Biochemist: Which surface does this antibody Fv cover on its target, a YueH-like family protein from Staphylococcus?

Target: MQIRHLPDDTRVYLHKDDQIHHYFVGIPDYNWSLELTTHVDTCEMKEEIIMHLFTIFDEQKCTQIATRVIEWIDEY

Starting Fv: VH: QITLKESGPTLVKPTQTLTLTCTFSGFDSSGEVWMLSWIRQPPGKALEWLASIFALKGKIYNPSLKSRLTVTKDTSKNQVVLTMTNMDPVDTATYYCARWSNGAFRYWGQGTLVTVSS VL: DIQMTQSPSSLSTSVGDRVTITCRASQDIDDRLAWYQQKPGKAPKLLIYDATTLQSGVASRFSGSGSGTDFTFTISSLQPEDVATYFCQQNEGIPLTFGQGTKLEIK

The two are predicted to dock like this:
Amino acid sequence: MQIRHLPDDTRVYLHKDDQIHHYFVGIPDYNWSLELTTHVDTCEMKEEIIMHLFTIFDEQKCTQIATRVIEWIDEY
Amino acid sequence: QITLKESGPTLVKPTQTLTLTCTFSGFDSSGEVWMLSWIRQPPGKALEWLASIFALKGKIYNPSLKSRLTVTKDTSKNQVVLTMTNMDPVDTATYYCARWSNGAFRYWGQGTLVTVSS
Amino acid sequence: DIQMTQSPSSLSTSVGDRVTITCRASQDIDDRLAWYQQKPGKAPKLLIYDATTLQSGVASRFSGSGSGTDFTFTISSLQPEDVATYFCQQNEGIPLTFGQGTKLEIK
């Protein structure tokens, strides 16, 4: 379990679960979480994050969050 | 300036497959985040969201219609295509292409009326 | 699915009157609601998003209020060009769903 911060200090929880081949992403301030399969590439993961944020945030914010999460996944 | 235009047949027989094309312009379809949607409106009734397609591979479908719907895109032609199988008279509606932006469907095509009749 | 129920289904009133239309969500949608105007034979036009924010270029006589499950759309002083059907749309959940509409007419 890792704790990361968006530019506005919003706390993001990131965990790789190797047993079920998923990343778990949680953002308590947004009451939001998502499980991402490791069986797709990071571009597809990025779009899946955006698909689950687009009703909450505008396009710029969705892209910012998704880009940061993918960067953290690449560093994992 | 964003524009959307629906095209396709106006009359379809029951059991046939409907194919509609949305031709769009005014935004860069490559490398951008965008979502285009198909929405229909039976005469005198509420709008019904059918499906959405995102810039890369993302697609979402109305669960009640998912088995009958396919949405695809050809970004080289600036087109999104809806396919709906096994058409029935209750599917008679005006079909719209719309673009989502910042909390709403802000851009709509003019719509195309599809009548399903023998 | 999140159901959106509008009230009234139709309304007939006079130029200059205040118009109020309500929309109720079957579950909490926070402020994730838009209002649209649709004239016969035309595509919908966005008036209000995020429950209360007026879309750019829309007349200031239009307003929205509410959060959670109960939402209100208001025209402060009805004009002849406001004859249309008005409906809400939620974007909290998939499928995206619309109210059945309120047909507004002038006496």
């Amino acid at each position: 379990m890792q704790i990361r911060h968006l530019p506005d200090d919003t706390r993001v929880y990131l965990h790789k679960d190797d047993q079920i081949h998923h990343y778990f992403v949680g953002i308590p301030d947004y009451n939001w979480s998502l499980e991402l399969t490791t069986h797709v590439d990071t571009c597809e993961m990025k779009e899946e994050i955006i698909m689950h944020l687009f009703t909450i945030f505008d396009e710029q914010k969705c892209t910012q969050i998704a880009t940061r999460v993918i960067e953290w996944i690449d560093e994992y | 300036q964003i524009t959307l235009k629906e095209s396709g047949p106006t009359l379809v027989k029951p059991t046939q497959t409907l194919t509609l094309t949305c031709t769009f312009s005014g935004f860069d379809s490559s490398g951008e985040v965008w979502m285009l949607s198909w929405i229909r409106q039976p005469p005198g009734k509420a709008l019904e969201w059918l499906a959405s397609i995102f810039a890369l591979k993302g697609k979402i479908y109305n669960p009640s219609l998912k088995s009958r719907l396919t949405v695809t895109k050809d970004t080289s032609k600036n087109q999104v295509v809806l396919t709906m199988t096994n058409m029935d008279p209750v599917d008679t509606a005006t079909y719209y292409c719309a673009r989502w932006s910042n909390g709403a469907f802000r851009y709509w095509g003019q719509g195309t009326l599809v009548t399903v009749s023998s | 699915d999140i159901q959106m129920t509008q009230s009234p289904s139709s309304l007939s009133t006079s130029v200059g009157d205040r118009v109020t239309i309500t929309c109720r969500a079957s579950q909490d949608i926070d402020d994730r609601l838009a209002w649209y105007q649709q004239k016969p034979g035309k595509a919908p036009k966005l008036l209000i998003y995020d429950a209360t924010t007026l879309q750019s270029g829309v007349a200031s006589r239009f307003s929205g209020s509410g959060s959670g499950t109960d939402f209100t759309f208001t025209i402060s002083s009805l004009q002849p060009e406001d004859v249309a059907t008005y409906f809400c749309q939620q974007n909290e959940g998939i499928p995206l769903t619309f109210g059945q509409g309120t047909k507004l007419e002038i006496k």

Structural biologist: A mostly helical patch, where Ile50, Met51 and Phe54 lie between acidic residues: Glu44 and Glu47 on one side, Asp58 and Glu59 on the other. All structures and binding effects here are computed, not measured. Numbering is sequential along each chain; antibody residues carry VH or VL, and the rest are the target's.

Biochemist: VH Phe54 touches Glu47, Met51 and the target's own Phe54, while VH Arg99 forms a salt bridge with Glu59. With leucine and lysine in their respective places, is binding up, down or flat?

Structural biologist: Down, by prediction. The variant has no reliable pose, so contacts cannot explain it, and neither edit can be singled out. The start remains our reference, the best design so far.

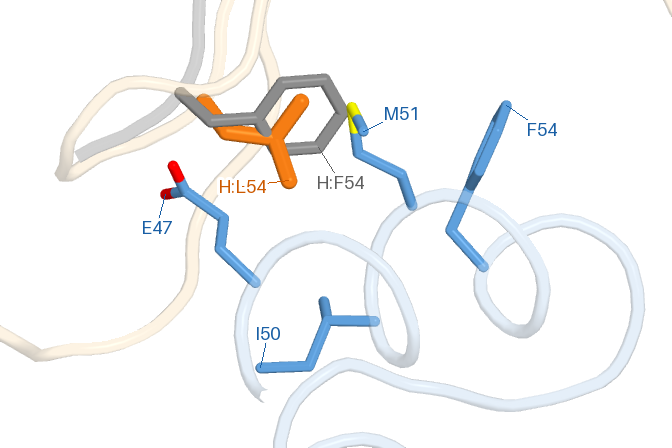
Leucine (orange) in place of VH Phe54 (gray), with target Glu47, Ile50, Met51 and Phe54 in blue. Dashes in these pictures mark polar contacts in a single prediction; only those that persist from model to model count as bonds in the text.

Biochemist: VH Met35 rests against target Phe54. Does isoleucine in its place tend to improve or spoil binding?

Structural biologist: It improves predicted binding, and this becomes the reference. Isoleucine meets the same ring; its stiffer, branched shape may fit better.

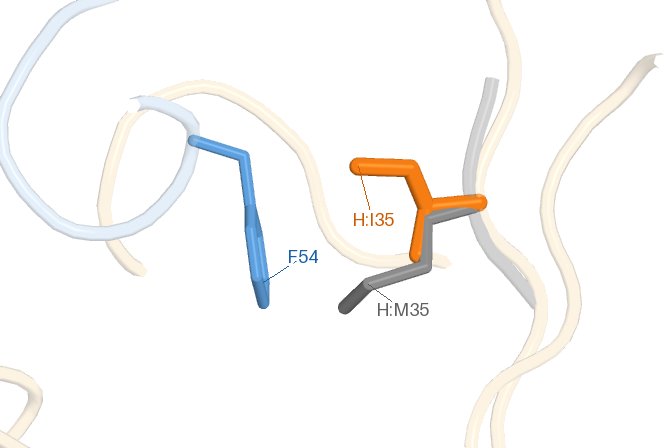
Isoleucine in place of VH Met35, beside target Phe54.

Biochemist: VH Trp100 lies against target Phe54 and hydrogen-bonds to its backbone. Would a variant with leucine in its place beat the reference?

Structural biologist: Probably not; it is predicted to fall short. Leucine still touches the ring but cannot make that bond, which may explain the loss. VH Asn102 also loses its bond to Glu59.

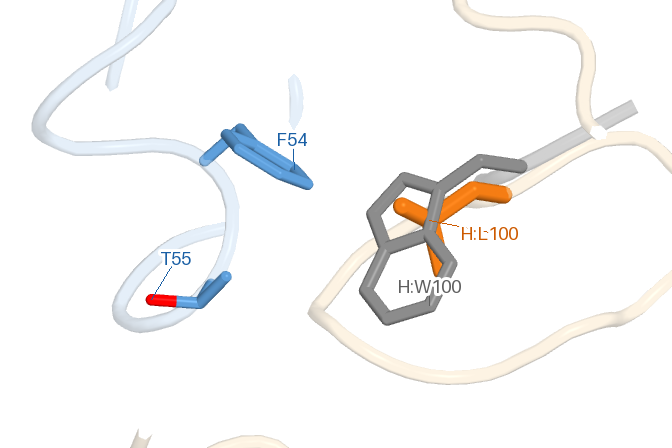
Leucine in place of VH Trp100, with target Phe54 and Thr55.

Biochemist: With valine in place of VH Gly58, whose backbone bonds to Glu47, does binding go down?

Structural biologist: Yes, sharply in the prediction, and no dependable pose emerges. Glycine may allow a turn or close approach that valine cannot, in a loop that holds Glu47 through its backbone.

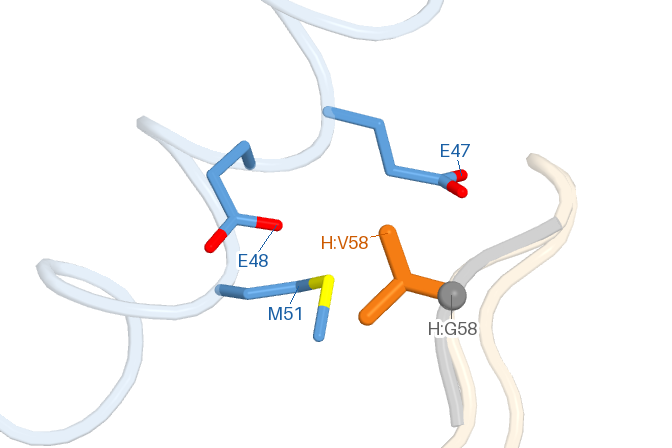
Valine in place of VH Gly58, laid onto the reference pose near target Glu47, Glu48 and Met51.

Biochemist: Take aspartate in place of VL Leu96, which only grazes Thr55. Up, down or flat?

Structural biologist: Predicted binding is down. Aspartate finds no lasting partner, and although bonds form elsewhere, VL Asn91 loses its bonds to Thr55 and VH Trp100 its bond to target Phe54. An unpaired charge may unsettle the area.

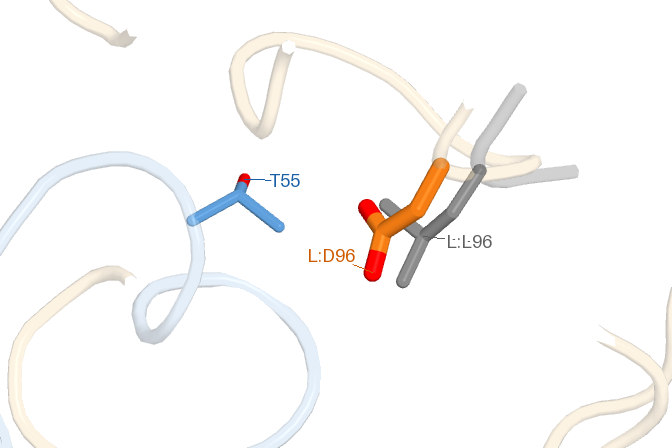
Aspartate in place of VL Leu96, near target Thr55.

Biochemist: VL Arg32 touches Ile56, and VL Asn91 bonds to Thr55. Do tryptophan and arginine in their respective places help or harm?

Structural biologist: Together they harm modelled binding. Tryptophan still touches Ile56, and arginine bonds to the backbones of Thr55 and Ile56, so the contacts offer no clear reason.

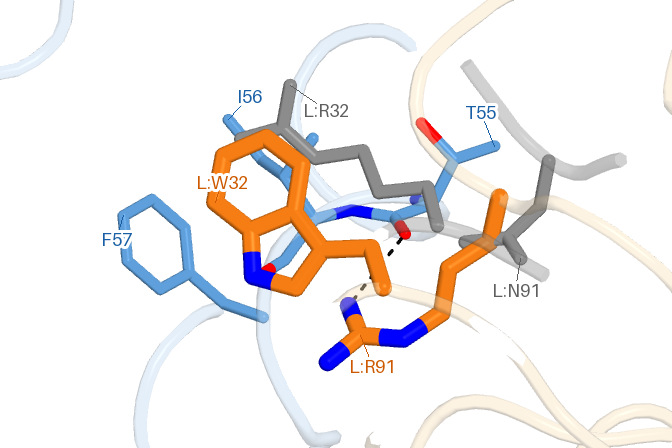
Tryptophan in place of VL Arg32 and arginine in place of VL Asn91, with target Thr55, Ile56 and Phe57.

Biochemist: VH Asn102 touches Asp58 and bonds to the Glu59 backbone. Would glutamine in its place outdo the reference?

Structural biologist: Probably not; they are predicted to be about even, so asparagine stays. Glutamine keeps Asp58 and bonds to Glu59 through its own backbone, apparently a fair exchange.

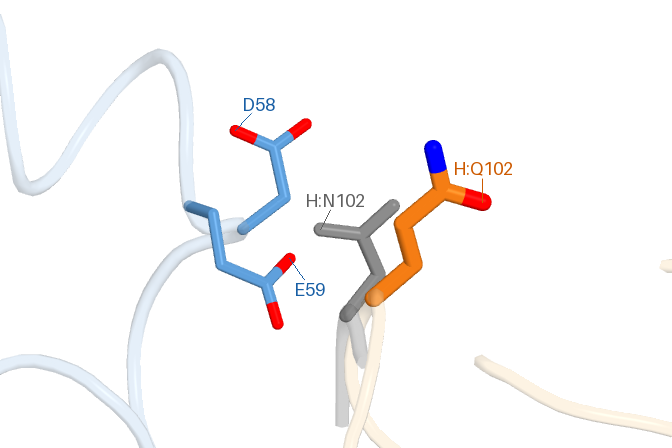
Glutamine in place of VH Asn102, beside target Asp58 and Glu59.

Biochemist: VH Gly103 has no stable contact with the target. Does binding drop with leucine in its place?

Structural biologist: No, predicted binding rises greatly, and the edit is kept. Leucine reaches Thr55, Ile56, Phe57 and Asp58, probably filling space that glycine leaves empty where the helix runs into a loop.

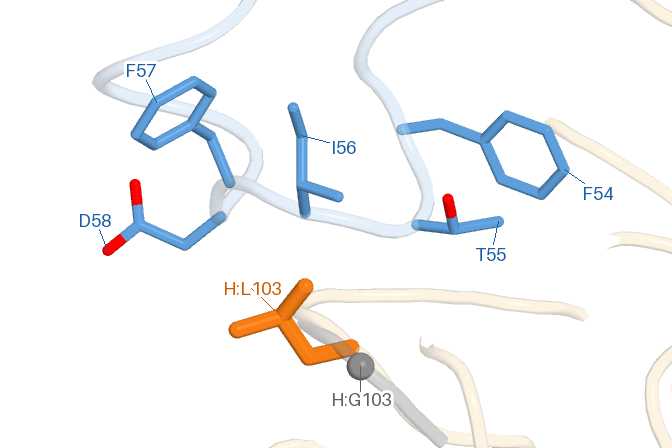
Leucine in place of VH Gly103, with target Phe54 through Asp58.

Biochemist: VH Leu56 touches Cys43 and Glu44, and VH Lys57 makes a salt bridge to Glu44. With arginine and aspartate in their respective places, which way does binding move?

Structural biologist: Down, as modelled. Arginine touches Cys43 and Glu47, and both backbones still hold Glu47, but the salt bridge is gone. Aspartate may be repelled by this acidic patch, though the edits are not separated.

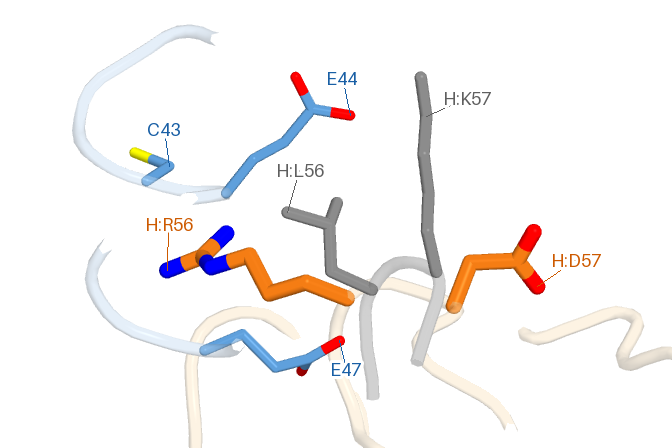
Arginine in place of VH Leu56 and aspartate in place of VH Lys57, with target Cys43, Glu44 and Glu47.

Biochemist: Does histidine in place of VH Leu56, against Cys43 and Glu44, improve or spoil things?

Structural biologist: Seemingly neither, in the predictions, so leucine stays. Histidine keeps both contacts and the backbone bond to Glu47, suggesting a tolerant position.

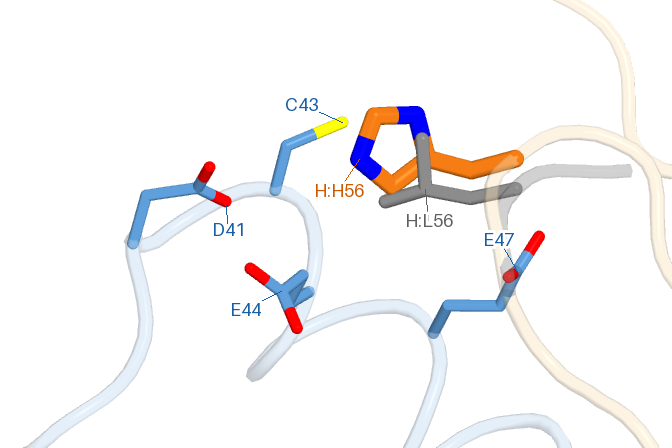
Histidine in place of VH Leu56, with target Asp41, Cys43, Glu44 and Glu47.

Biochemist: Suppose a variant has glycine in place of VH Lys57, the partner of Glu44, and leucine in place of VL Arg32, against Ile56. Would it beat the reference?

Structural biologist: Probably not; expected binding is about level, and neither edit is kept. Glycine retains the backbone bond to Glu47, and leucine touches Ile56. The lost salt bridge may be dispensable, unless the leucine compensates.

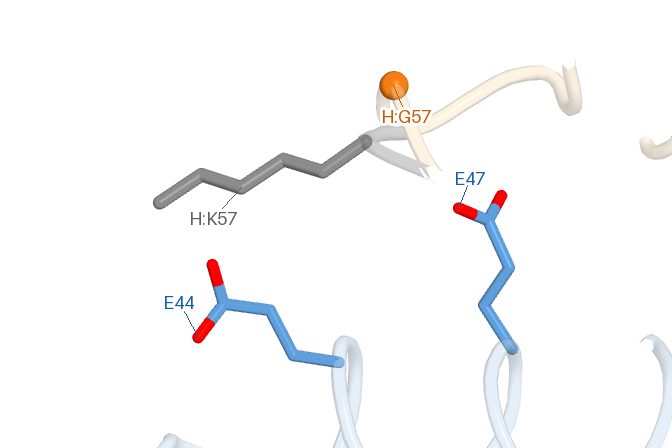
Glycine in place of VH Lys57, near target Glu44 and Glu47.

Biochemist: Does binding fall with aspartate in place of VH Phe54, which covers target Glu47, Met51 and Phe54?

Structural biologist: Yes, the predicted fall is large. Aspartate still touches Met51 but brings negative charge close to Glu47, which loses its bond to VH Ala55. Repulsion and lost aromatic packing probably both contribute.

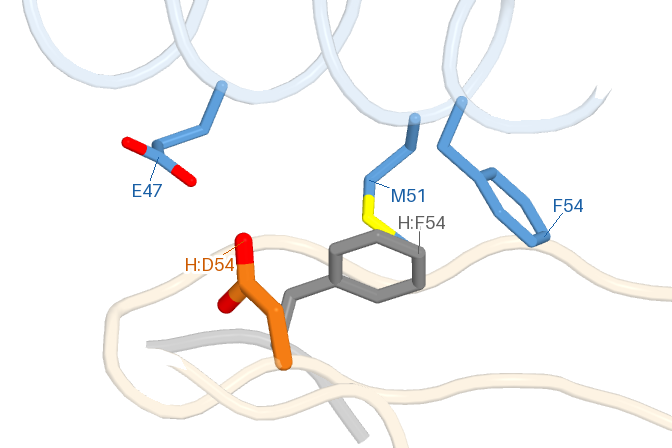
Aspartate in place of VH Phe54, with target Glu47, Met51 and Phe54.

Biochemist: And arginine in place of VH Lys57, which pairs with Glu44: up, down or flat?

Structural biologist: Essentially flat by prediction, so lysine stays. Arginine makes the same salt bridge and backbone bond to Glu47, and seems to add nothing.

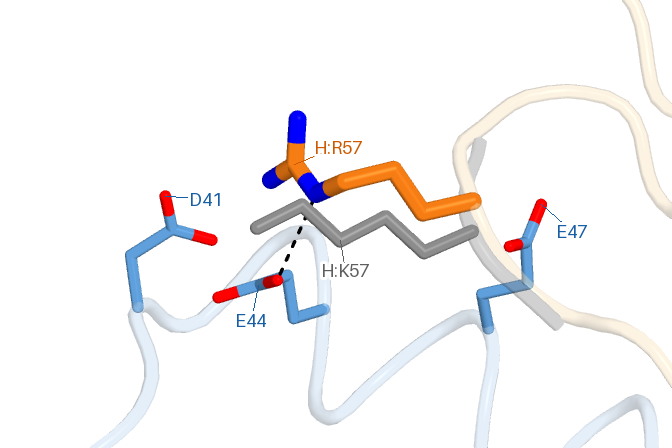
Arginine in place of VH Lys57, with target Asp41, Glu44 and Glu47.

Biochemist: Does valine in place of VH Trp100, which packs against and bonds to target Phe54, help or hurt?

Structural biologist: It hurts predicted binding badly, leaving no trustworthy pose. Since leucine also falls short, the position probably needs tryptophan's broad ring, its hydrogen bond donor, or both.

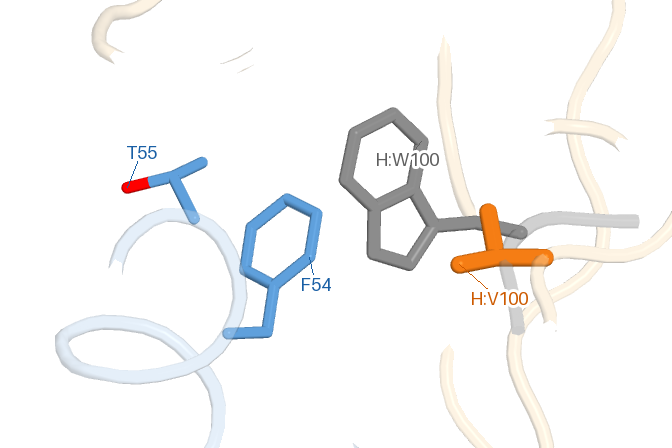
Valine in place of VH Trp100, with target Phe54 and Thr55.

Biochemist: VL Asn91 bonds to the Thr55 backbone. Would arginine in its place, alone, beat the reference?

Structural biologist: Most likely yes, the predictions say, and it is carried forward. Arginine keeps the bond and adds packing against Thr55, which may outweigh VL Arg32 letting go of Ile56. That casts suspicion on VL Trp32 in the earlier pair, although the reference has since changed.

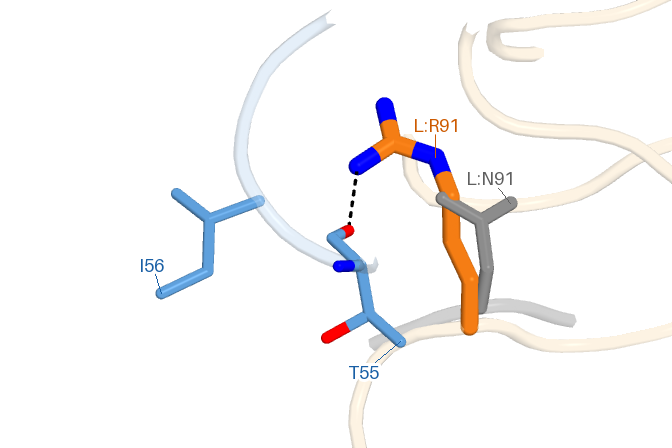
Arginine in place of VL Asn91, beside target Thr55 and Ile56.

Biochemist: VH Val33 touches Ile50, and VH Leu56 touches Cys43 and Glu44. With tyrosine in place of each, does binding go down?

Structural biologist: No, predicted binding goes up, and both are kept. Those contacts persist, while VH Tyr33 adds packing and a hydrogen bond with Glu47, and VH Tyr56 does likewise with Asp41. Rings tipped with hydroxyls plausibly suit these carboxylates, but neither edit can take the credit alone.

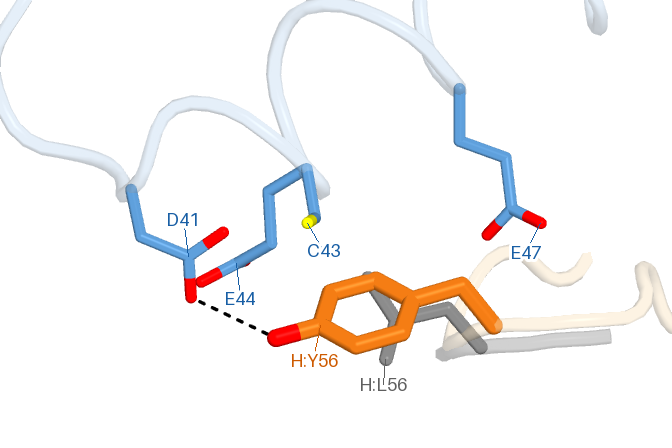
Tyrosine in place of VH Leu56, with target Asp41, Cys43, Glu44 and Glu47.

Biochemist: Which design is best overall?

Structural biologist: That variant, predicted to bind far better than the start. It carries VH Tyr33, VH Ile35, VH Tyr56, VH Leu103 and VL Arg91.

Its sequence: VH: QITLKESGPTLVKPTQTLTLTCTFSGFDSSGEYWILSWIRQPPGKALEWLASIFAYKGKIYNPSLKSRLTVTKDTSKNQVVLTMTNMDPVDTATYYCARWSNLAFRYWGQGTLVTVSS VL: DIQMTQSPSSLSTSVGDRVTITCRASQDIDDRLAWYQQKPGKAPKLLIYDATTLQSGVASRFSGSGSGTDFTFTISSLQPEDVATYFCQQREGIPLTFGQGTKLEIK

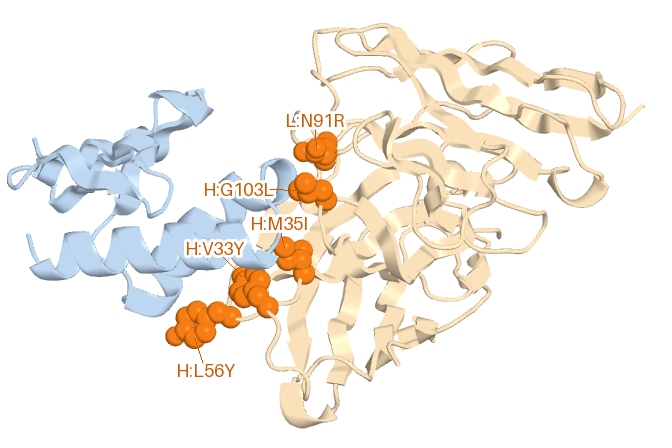
The whole final complex, with the target pale blue, the Fv pale orange and side chains that differ from the start as orange spheres.

Biochemist: So what does this target want from a binder?

Structural biologist: The predictions favor a hydrophobic enclosure for target Phe54, with aromatic VH Phe54 and VH Trp100 supported by branched VH Ile35. Beside it, they favor nonpolar bulk at VH Leu103, spanning Thr55 to Asp58, and the long hydrogen bond donor VL Arg91 at the Thr55 backbone. Glu47 is held by the backbone from VH Ala55 to VH Gly58, with the pair VH Tyr33 and VH Tyr56 reaching Glu47 and Asp41.

VH Lys57 and VH Asn102 tolerate similar side chains. The predictions argue against shrinking the central aromatics, putting bulk in place of VH Gly58, or bringing negative charge near the target's glutamates or Thr55.